The target was a ClbS/DfsB family four-helix bundle protein from Chloroflexota.

Target sequence: MMTEPITTKAELLTAIEENWAALTATLDRLSEAQLTSIHDAQGWTIKDHLIHMSYWERSVVFFLQGQPRHEGLDVDEALYLTGDEDAVNEAIFHKHKATPLATARVHLEDMTQQLVSLLEPLSDEDLQKPYRAYLPDEPGEGDGPPAINVIYSNSAHHFAEHLAWIEALAARQG

Starting minibinder: MIERMRELLEELKDLGPEVKELIERFLELYELLPEGDREIYRRYAEVRRELKEMLSKSDDPRAKEFVEEDKRIVEEARYRAR

Modelled complex:
Amino acid sequence: MMTEPITTKAELLTAIEENWAALTATLDRLSEAQLTSIHDAQGWTIKDHLIHMSYWERSVVFFLQGQPRHEGLDVDEALYLTGDEDAVNEAIFHKHKATPLATARVHLEDMTQQLVSLLEPLSDEDLQKPYRAYLPDEPGEGDGPPAINVIYSNSAHHFAEHLAWIEALAARQG
Amino acid sequence: MIERMRELLEELKDLGPEVKELIERFLELYELLPEGDREIYRRYAEVRRELKEMLSKSDDPRAKEFVEEDKRIVEEARYRAR
């Protein structure tokens, strides 16, 4: 799994492709029971991890289009702006936990395809611009990190982190 | 919420009745967030801000630890999903 710094568009796209392939290969080997019936300590099934990843990825799909992150997350702005990520994650979980597995998988795939399409016209220079260049009106101080760091953290890197947890969760039944 | 931060808040209740009441209100609102509405979120954000402001003025090392850890978490949360 990629844990190295990502500095170019080509590196980012490669990481997305490789980590997506690893994630989907694992999901394709698991039964519906493994994906929907085993709960981790937080009460999440593997499906809930997929939903979680899809909304965080949607937040950077929105970011790349100059749209608020909280709208992509489908989370109330006041909650988002607190910076309490555990609270945000629980809100997403509770709001979307009834989503059927097939819908969750399609949503994550659609968000990944949209992200790749949005990255296609961008240059390395575009991706090195700071966070604030994309969302100048978002409350808060400072310019933030290069956009590529935010995109990587909410896509390829996120896939790898949750894949490790998904594999551990699946092993409890498998 | 990180277990250490919850532990700090419980200990910080001994700073006085105003701090204790604000911590209790913060924790109560926190438990409502997963299924909260816009009003719950707004109240949580307000109480969270007031609590951080009150603790940032304290000389207590536990209050300083809470404020510094919260600042780190908030800044990182905007840019990294977990």

All structures and effects described here are predictions from a structural model, unverified by measurement.

Trial 1 made the binder substitutions Met1Asn and Arg78Gly. Met1 grazed target Asp86, while Arg78, in helix 4, formed a salt bridge with target Glu138 and hydrogen bonds with Arg69 and Pro139. When placed in the starting design, the initial reference, the pair shifted predicted binding very unfavorably. No reliable pose emerged. Glycine removes the side chain and may have loosened the helix, though Met1Asn could have contributed.

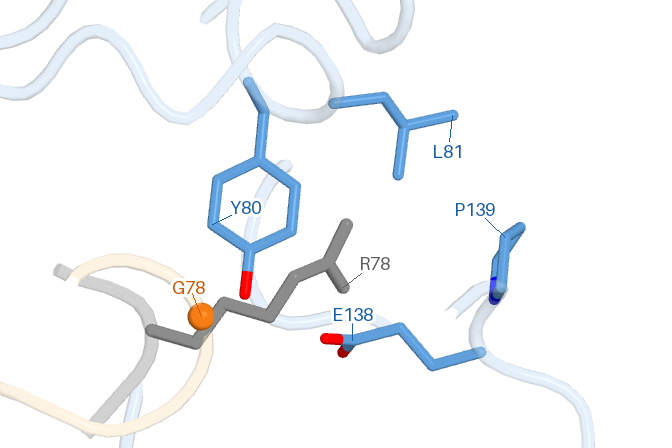
Arg78Gly near target Tyr80, Leu81, Glu138 and Pro139, with the old side chain gray, the new one orange and target residues blue. Each close-up shows one of several predicted models, with close polar atoms joined by dashes; the text follows the consensus of the predictions, so the two can differ.

Trial 2 combined Met1Gln with Tyr79Arg. Tyr79, in the binder's tail, lay against target Tyr131, Gly144, Pro145 and Val150, and its backbone hydrogen-bonded to Asn154. Taken together, the substitutions appeared to strongly disfavor binding in the model. The binder's placement became uncertain. A long cationic side chain may have suited this patch poorly, but Met1 had again changed too.

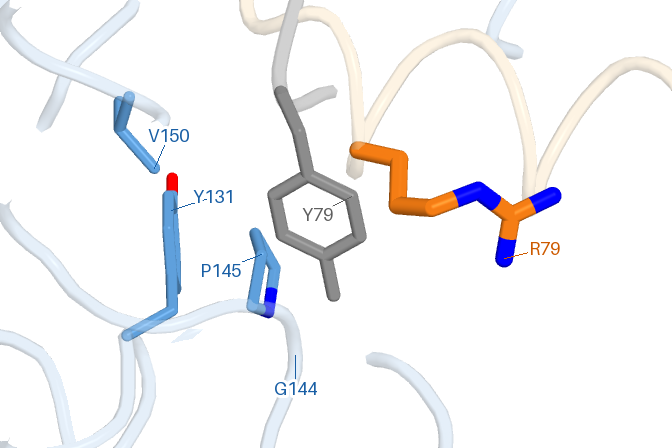
Tyr79Arg near target Tyr131, Gly144, Pro145 and Val150.

Trial 3 paired Ile2Leu, at a position without steady target contact, with Arg78Asp, at the partner of target Glu138. Within the binder, these changes decreased predicted affinity. The model found no dependable pose. Aspartate would bring negative charge toward Glu138, a plausible source of repulsion, although its effect was not isolated.

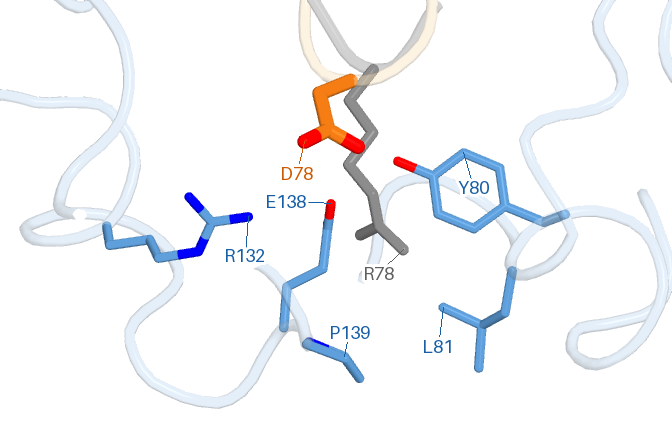
Arg78Asp near target Arg132, Glu138 and Pro139.

Trial 4 tested Arg43Glu, at a helix 3 position with no persistent target contact. In a word, the prediction was neutral. Glu43 also stayed off the interface, which probably explained the tolerance of a charge reversal. Elsewhere, binder Arg82 lost its salt bridge to target Glu161. The reference was retained.

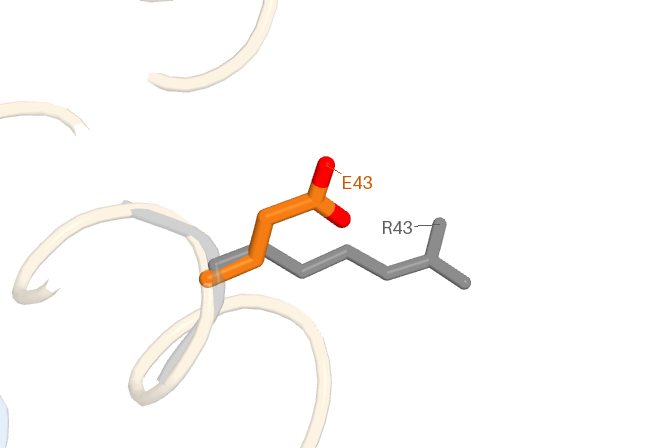
Arg43Glu, with no target residue close enough to draw.

Trial 5 introduced Ala77Val in helix 4, where alanine rested against target Gly83. Placed in the reference, it shifted predicted binding unfavorably. No pose could be assigned with confidence. A methyl group can approach a glycine backbone closely, and the branched valine may have crowded that fit.

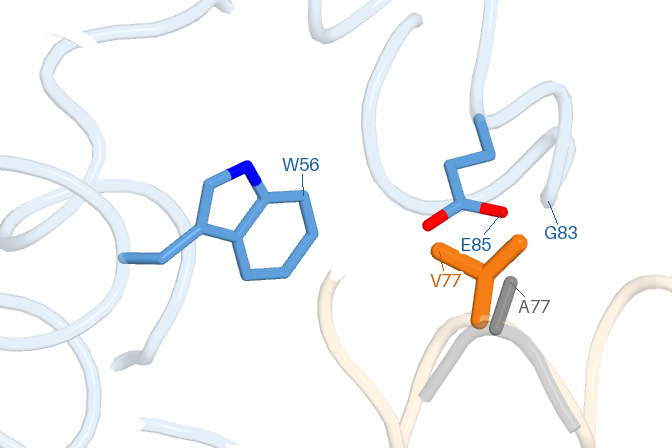
Ala77Val near target Trp56, Gly83 and Glu85.

Trial 6 made Arg48Gln in helix 3, where arginine leaned on target Thr82. Taken on its own, it appeared binding-neutral in the model. Gln48 kept that packing and added a hydrogen bond to the Thr82 backbone, while the salt bridge from binder Arg82 to target Glu161 disappeared. Positive charge seemed unnecessary at position 48. The reference stood.

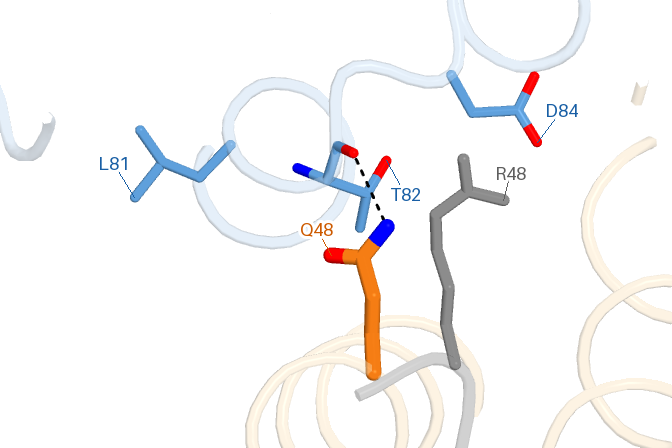
Arg48Gln near target Leu81, Thr82 and Asp84.

Trial 7 combined Tyr41Asp and Ala77Tyr. Tyr41, in helix 3, packed against target Asp76 and Leu79, and Ala77 against Gly83. The two changes decreased the binder's computed affinity. Its position on the target was unresolved. Asp41 may have repelled target Asp76, Tyr77 may have been too bulky, or both.

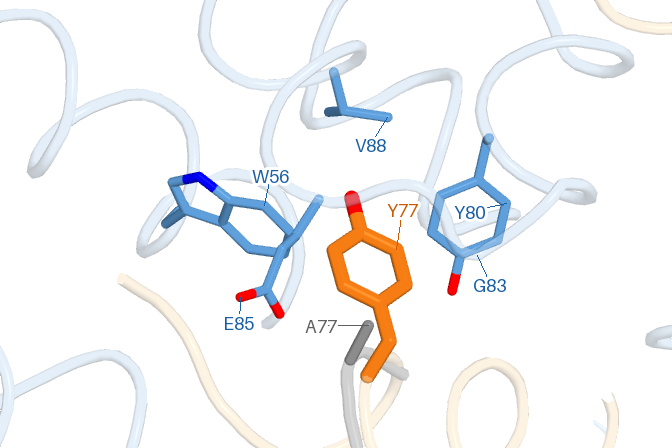
Ala77Tyr near target Trp56, Tyr80, Gly83 and Glu85.

Trial 8 joined Tyr41Phe, at the contact with target Asp76 and Leu79, to Arg48Pro, at the contact with Thr82. Summed up in a word, the prediction was worse. No convincing pose remained. Proline lacks the backbone NH that a helix needs and probably distorted helix 3, so the pair said little about phenylalanine itself.

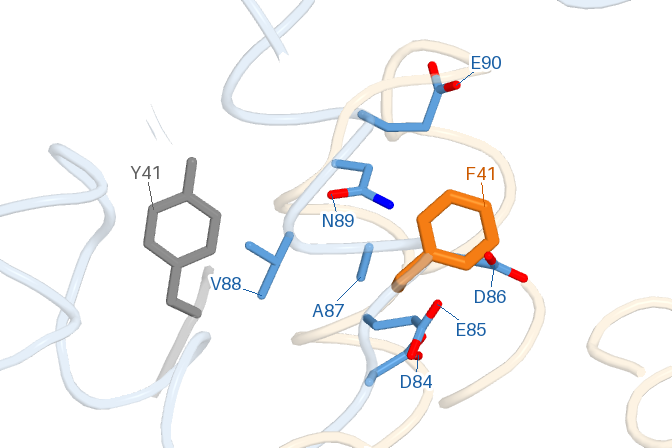
Tyr41Phe laid onto the earlier design's pose, near the target stretch from Asp84 to Glu90.

Trial 9 made Tyr30Phe and Arg82Gln. Tyr30, in helix 2, only brushed target Asp84, while the terminal Arg82 packed on target Glu85 and paired with Glu161. Placed in the reference, they left predicted binding about where it was. Phe30 remained marginal. Gln82 hydrogen-bonded to target Glu85 and, through its backbone, to His52 and His162, and binder Arg80 gained a salt bridge to Glu85. These gains may have offset losses that included the Glu161 pairing and the bond from binder Tyr79 to target Asn154. Neither substitution was kept.

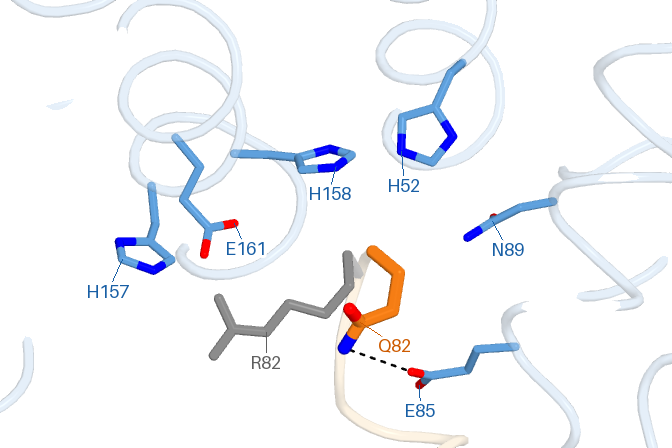
Arg82Gln near target His52, Glu85, Asn89 and Glu161.

Trial 10 combined Tyr41Ser with Val74Leu. Tyr41 lay on target Asp76 and Leu79, and Val74, in helix 4, on Gly83. Together they appeared to favor binding in the model, and this design became the reference. The pose shifted: Ser41 hydrogen-bonded to target Asp76, Leu74 packed on Leu81, and binder Tyr30 now packed on Thr82 and hydrogen-bonded to Asp84. Binder Arg38 lost its salt bridge to target Asp76, Tyr44 its hydrogen bond to Asp84, and Arg48 its packing on Thr82. A small hydrogen-bond donor and a longer hydrophobe may have let the helices settle more snugly, but neither could be credited alone.

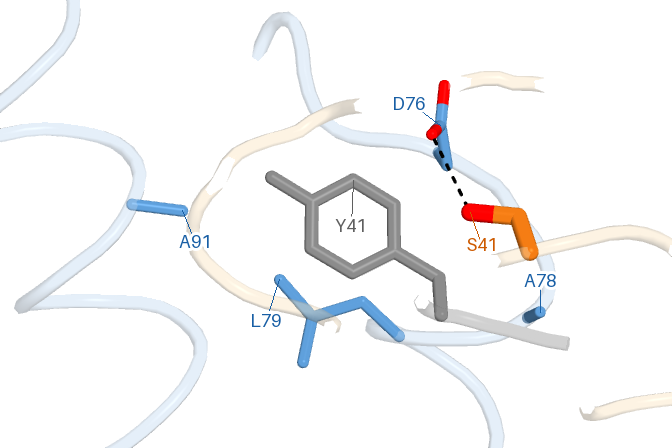
Tyr41Ser near target Asp76, Ala78, Leu79 and Ala91.

Trial 11 tested Tyr79Glu. In the shifted pose, Tyr79 touched target Pro145 and made backbone hydrogen bonds to Ser153 and Asn154. Within the binder, the change increased predicted affinity, and it was carried forward. Glu79 kept the Pro145 contact and the Asn154 bond, lost the Ser153 bond and packed against Asn149. The ring was evidently dispensable in this pose, and glutamate may have suited the polar asparagine, although no new salt bridge explained the gain.

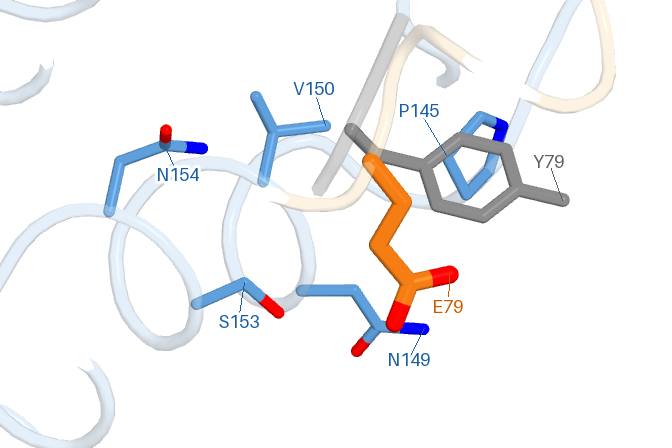
Tyr79Glu near target Pro145, Asn149, Ser153 and Asn154.

Trial 12 made Leu33Ile in helix 2, where leucine packed against target Leu79. The predicted verdict, in short, was far worse. The model no longer settled on a pose. Since the two residues are isomers, shape was the likely cause: branching next to the backbone could have spoiled the leucine contact or strained the helix.

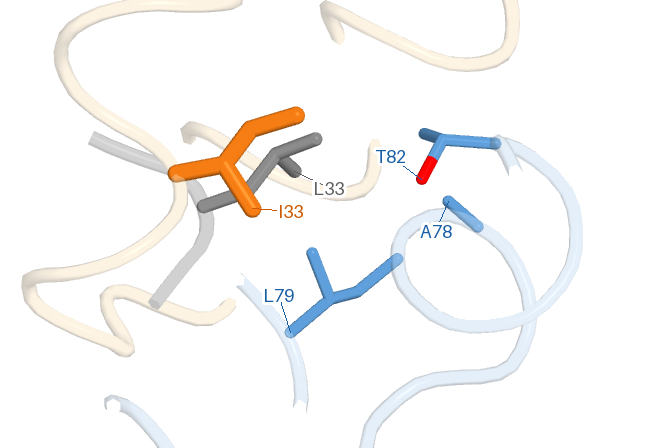
Leu33Ile near target Ala78, Leu79 and Thr82.

Trial 13 introduced Tyr44Phe in helix 3, where the ring rested on target Thr82. Placed in the reference, it shifted predicted binding favorably and was adopted. Phe44 preserved the packing. Binder Arg48 gained a hydrogen bond to the backbone of target Leu81, while binder Ala81 lost its backbone bond to target Asn154. The tyrosine hydroxyl had already lost its target partner in trial 10, so removing it may have avoided burying an unsatisfied polar group.

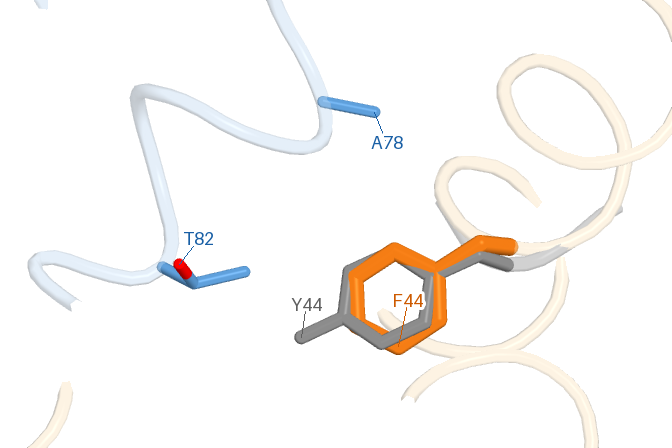
Tyr44Phe near target Ala78 and Thr82.

Trial 14 tested Arg78Ile. Arg78 now packed on target Tyr131, paired with Glu138 and hydrogen-bonded to the backbones of Pro139, Glu141 and Gly142, but sat near the like-charged Arg132. Taken on its own, the substitution appeared binding-neutral in the model. Ile78 kept a backbone bond to target Arg69 and packed on Tyr131 and Pro145. Binder Lys71 and Glu75 gained salt bridges to target Glu141 and Arg132, respectively. These contacts and relief of repulsion may have compensated for arginine's lost bonds. Arg78 was retained.

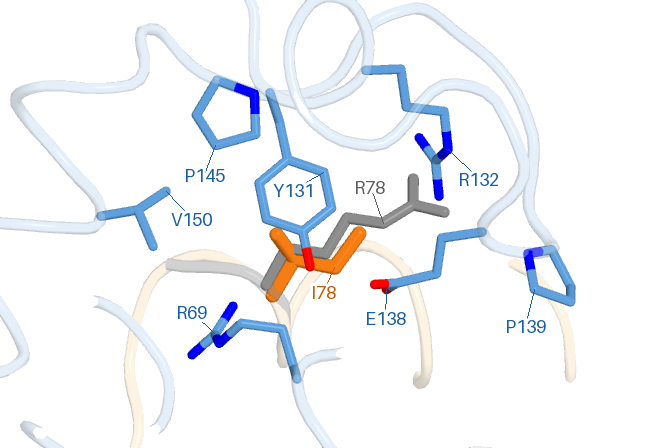
Arg78Ile near target Tyr131, Arg132, Glu138 and Pro145.

Trial 15 made Ile2Val in helix 1, where isoleucine now touched target Asp84. The change did not appreciably alter computed affinity. Val2 made no lasting contact, while the backbone of binder Met1 hydrogen-bonded to Asp84, suggesting that the isoleucine contact was peripheral. The reference was unchanged.

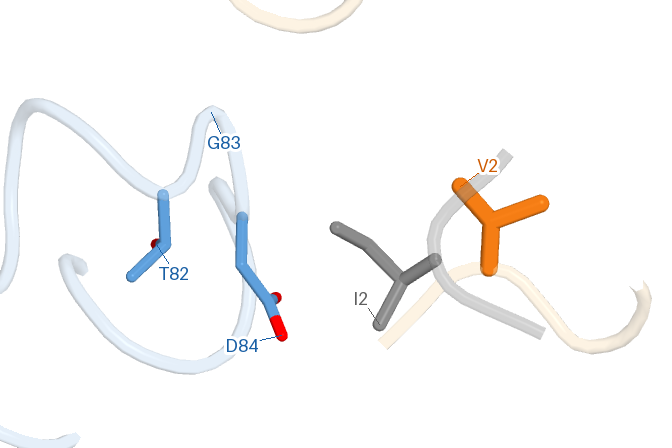
Ile2Val near target Thr82, Gly83 and Asp84.

The best design came from trial 13 and carried Tyr41Ser, Tyr44Phe, Val74Leu and Tyr79Glu. It was predicted to bind far better than the start, with a confidently modelled interface.

Final sequence: MIERMRELLEELKDLGPEVKELIERFLELYELLPEGDREISRRFAEVRRELKEMLSKSDDPRAKEFVEEDKRILEEARERAR

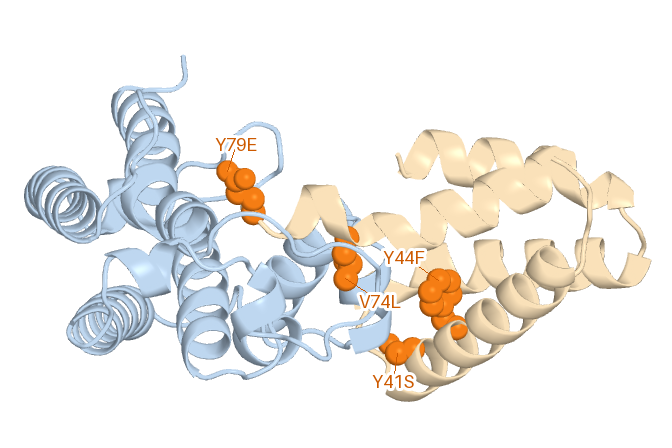
The final complex, with the target pale blue, the binder pale orange and side chains that differ from the start as orange spheres.

The predictions favored close packing along the target's Asp76 to Asp84 stretch: binder Leu33 against Leu79, Phe44 against Thr82, and, supported only as a pair, Ser41 at Asp76 with Leu74 at Leu81. Binder Tyr30 supplied a hydrogen bond to target Asp84. Binder position 78 accepted either arginine facing target Glu138 or isoleucine against Tyr131 and Pro145. In the tail, glutamate was preferred at position 79, beside target Pro145 and Asn149, while binder Ala81 nestled against target Trp56, Asn154 and His158.

The predictions argued against isoleucine at binder position 33 and, in the starting pose, enlarging Ala77. Glycine or aspartate at 78, arginine at 79, aspartate or phenylalanine at 41, proline at 48 and replacement of Met1 also warranted caution, though each fared poorly only alongside another substitution.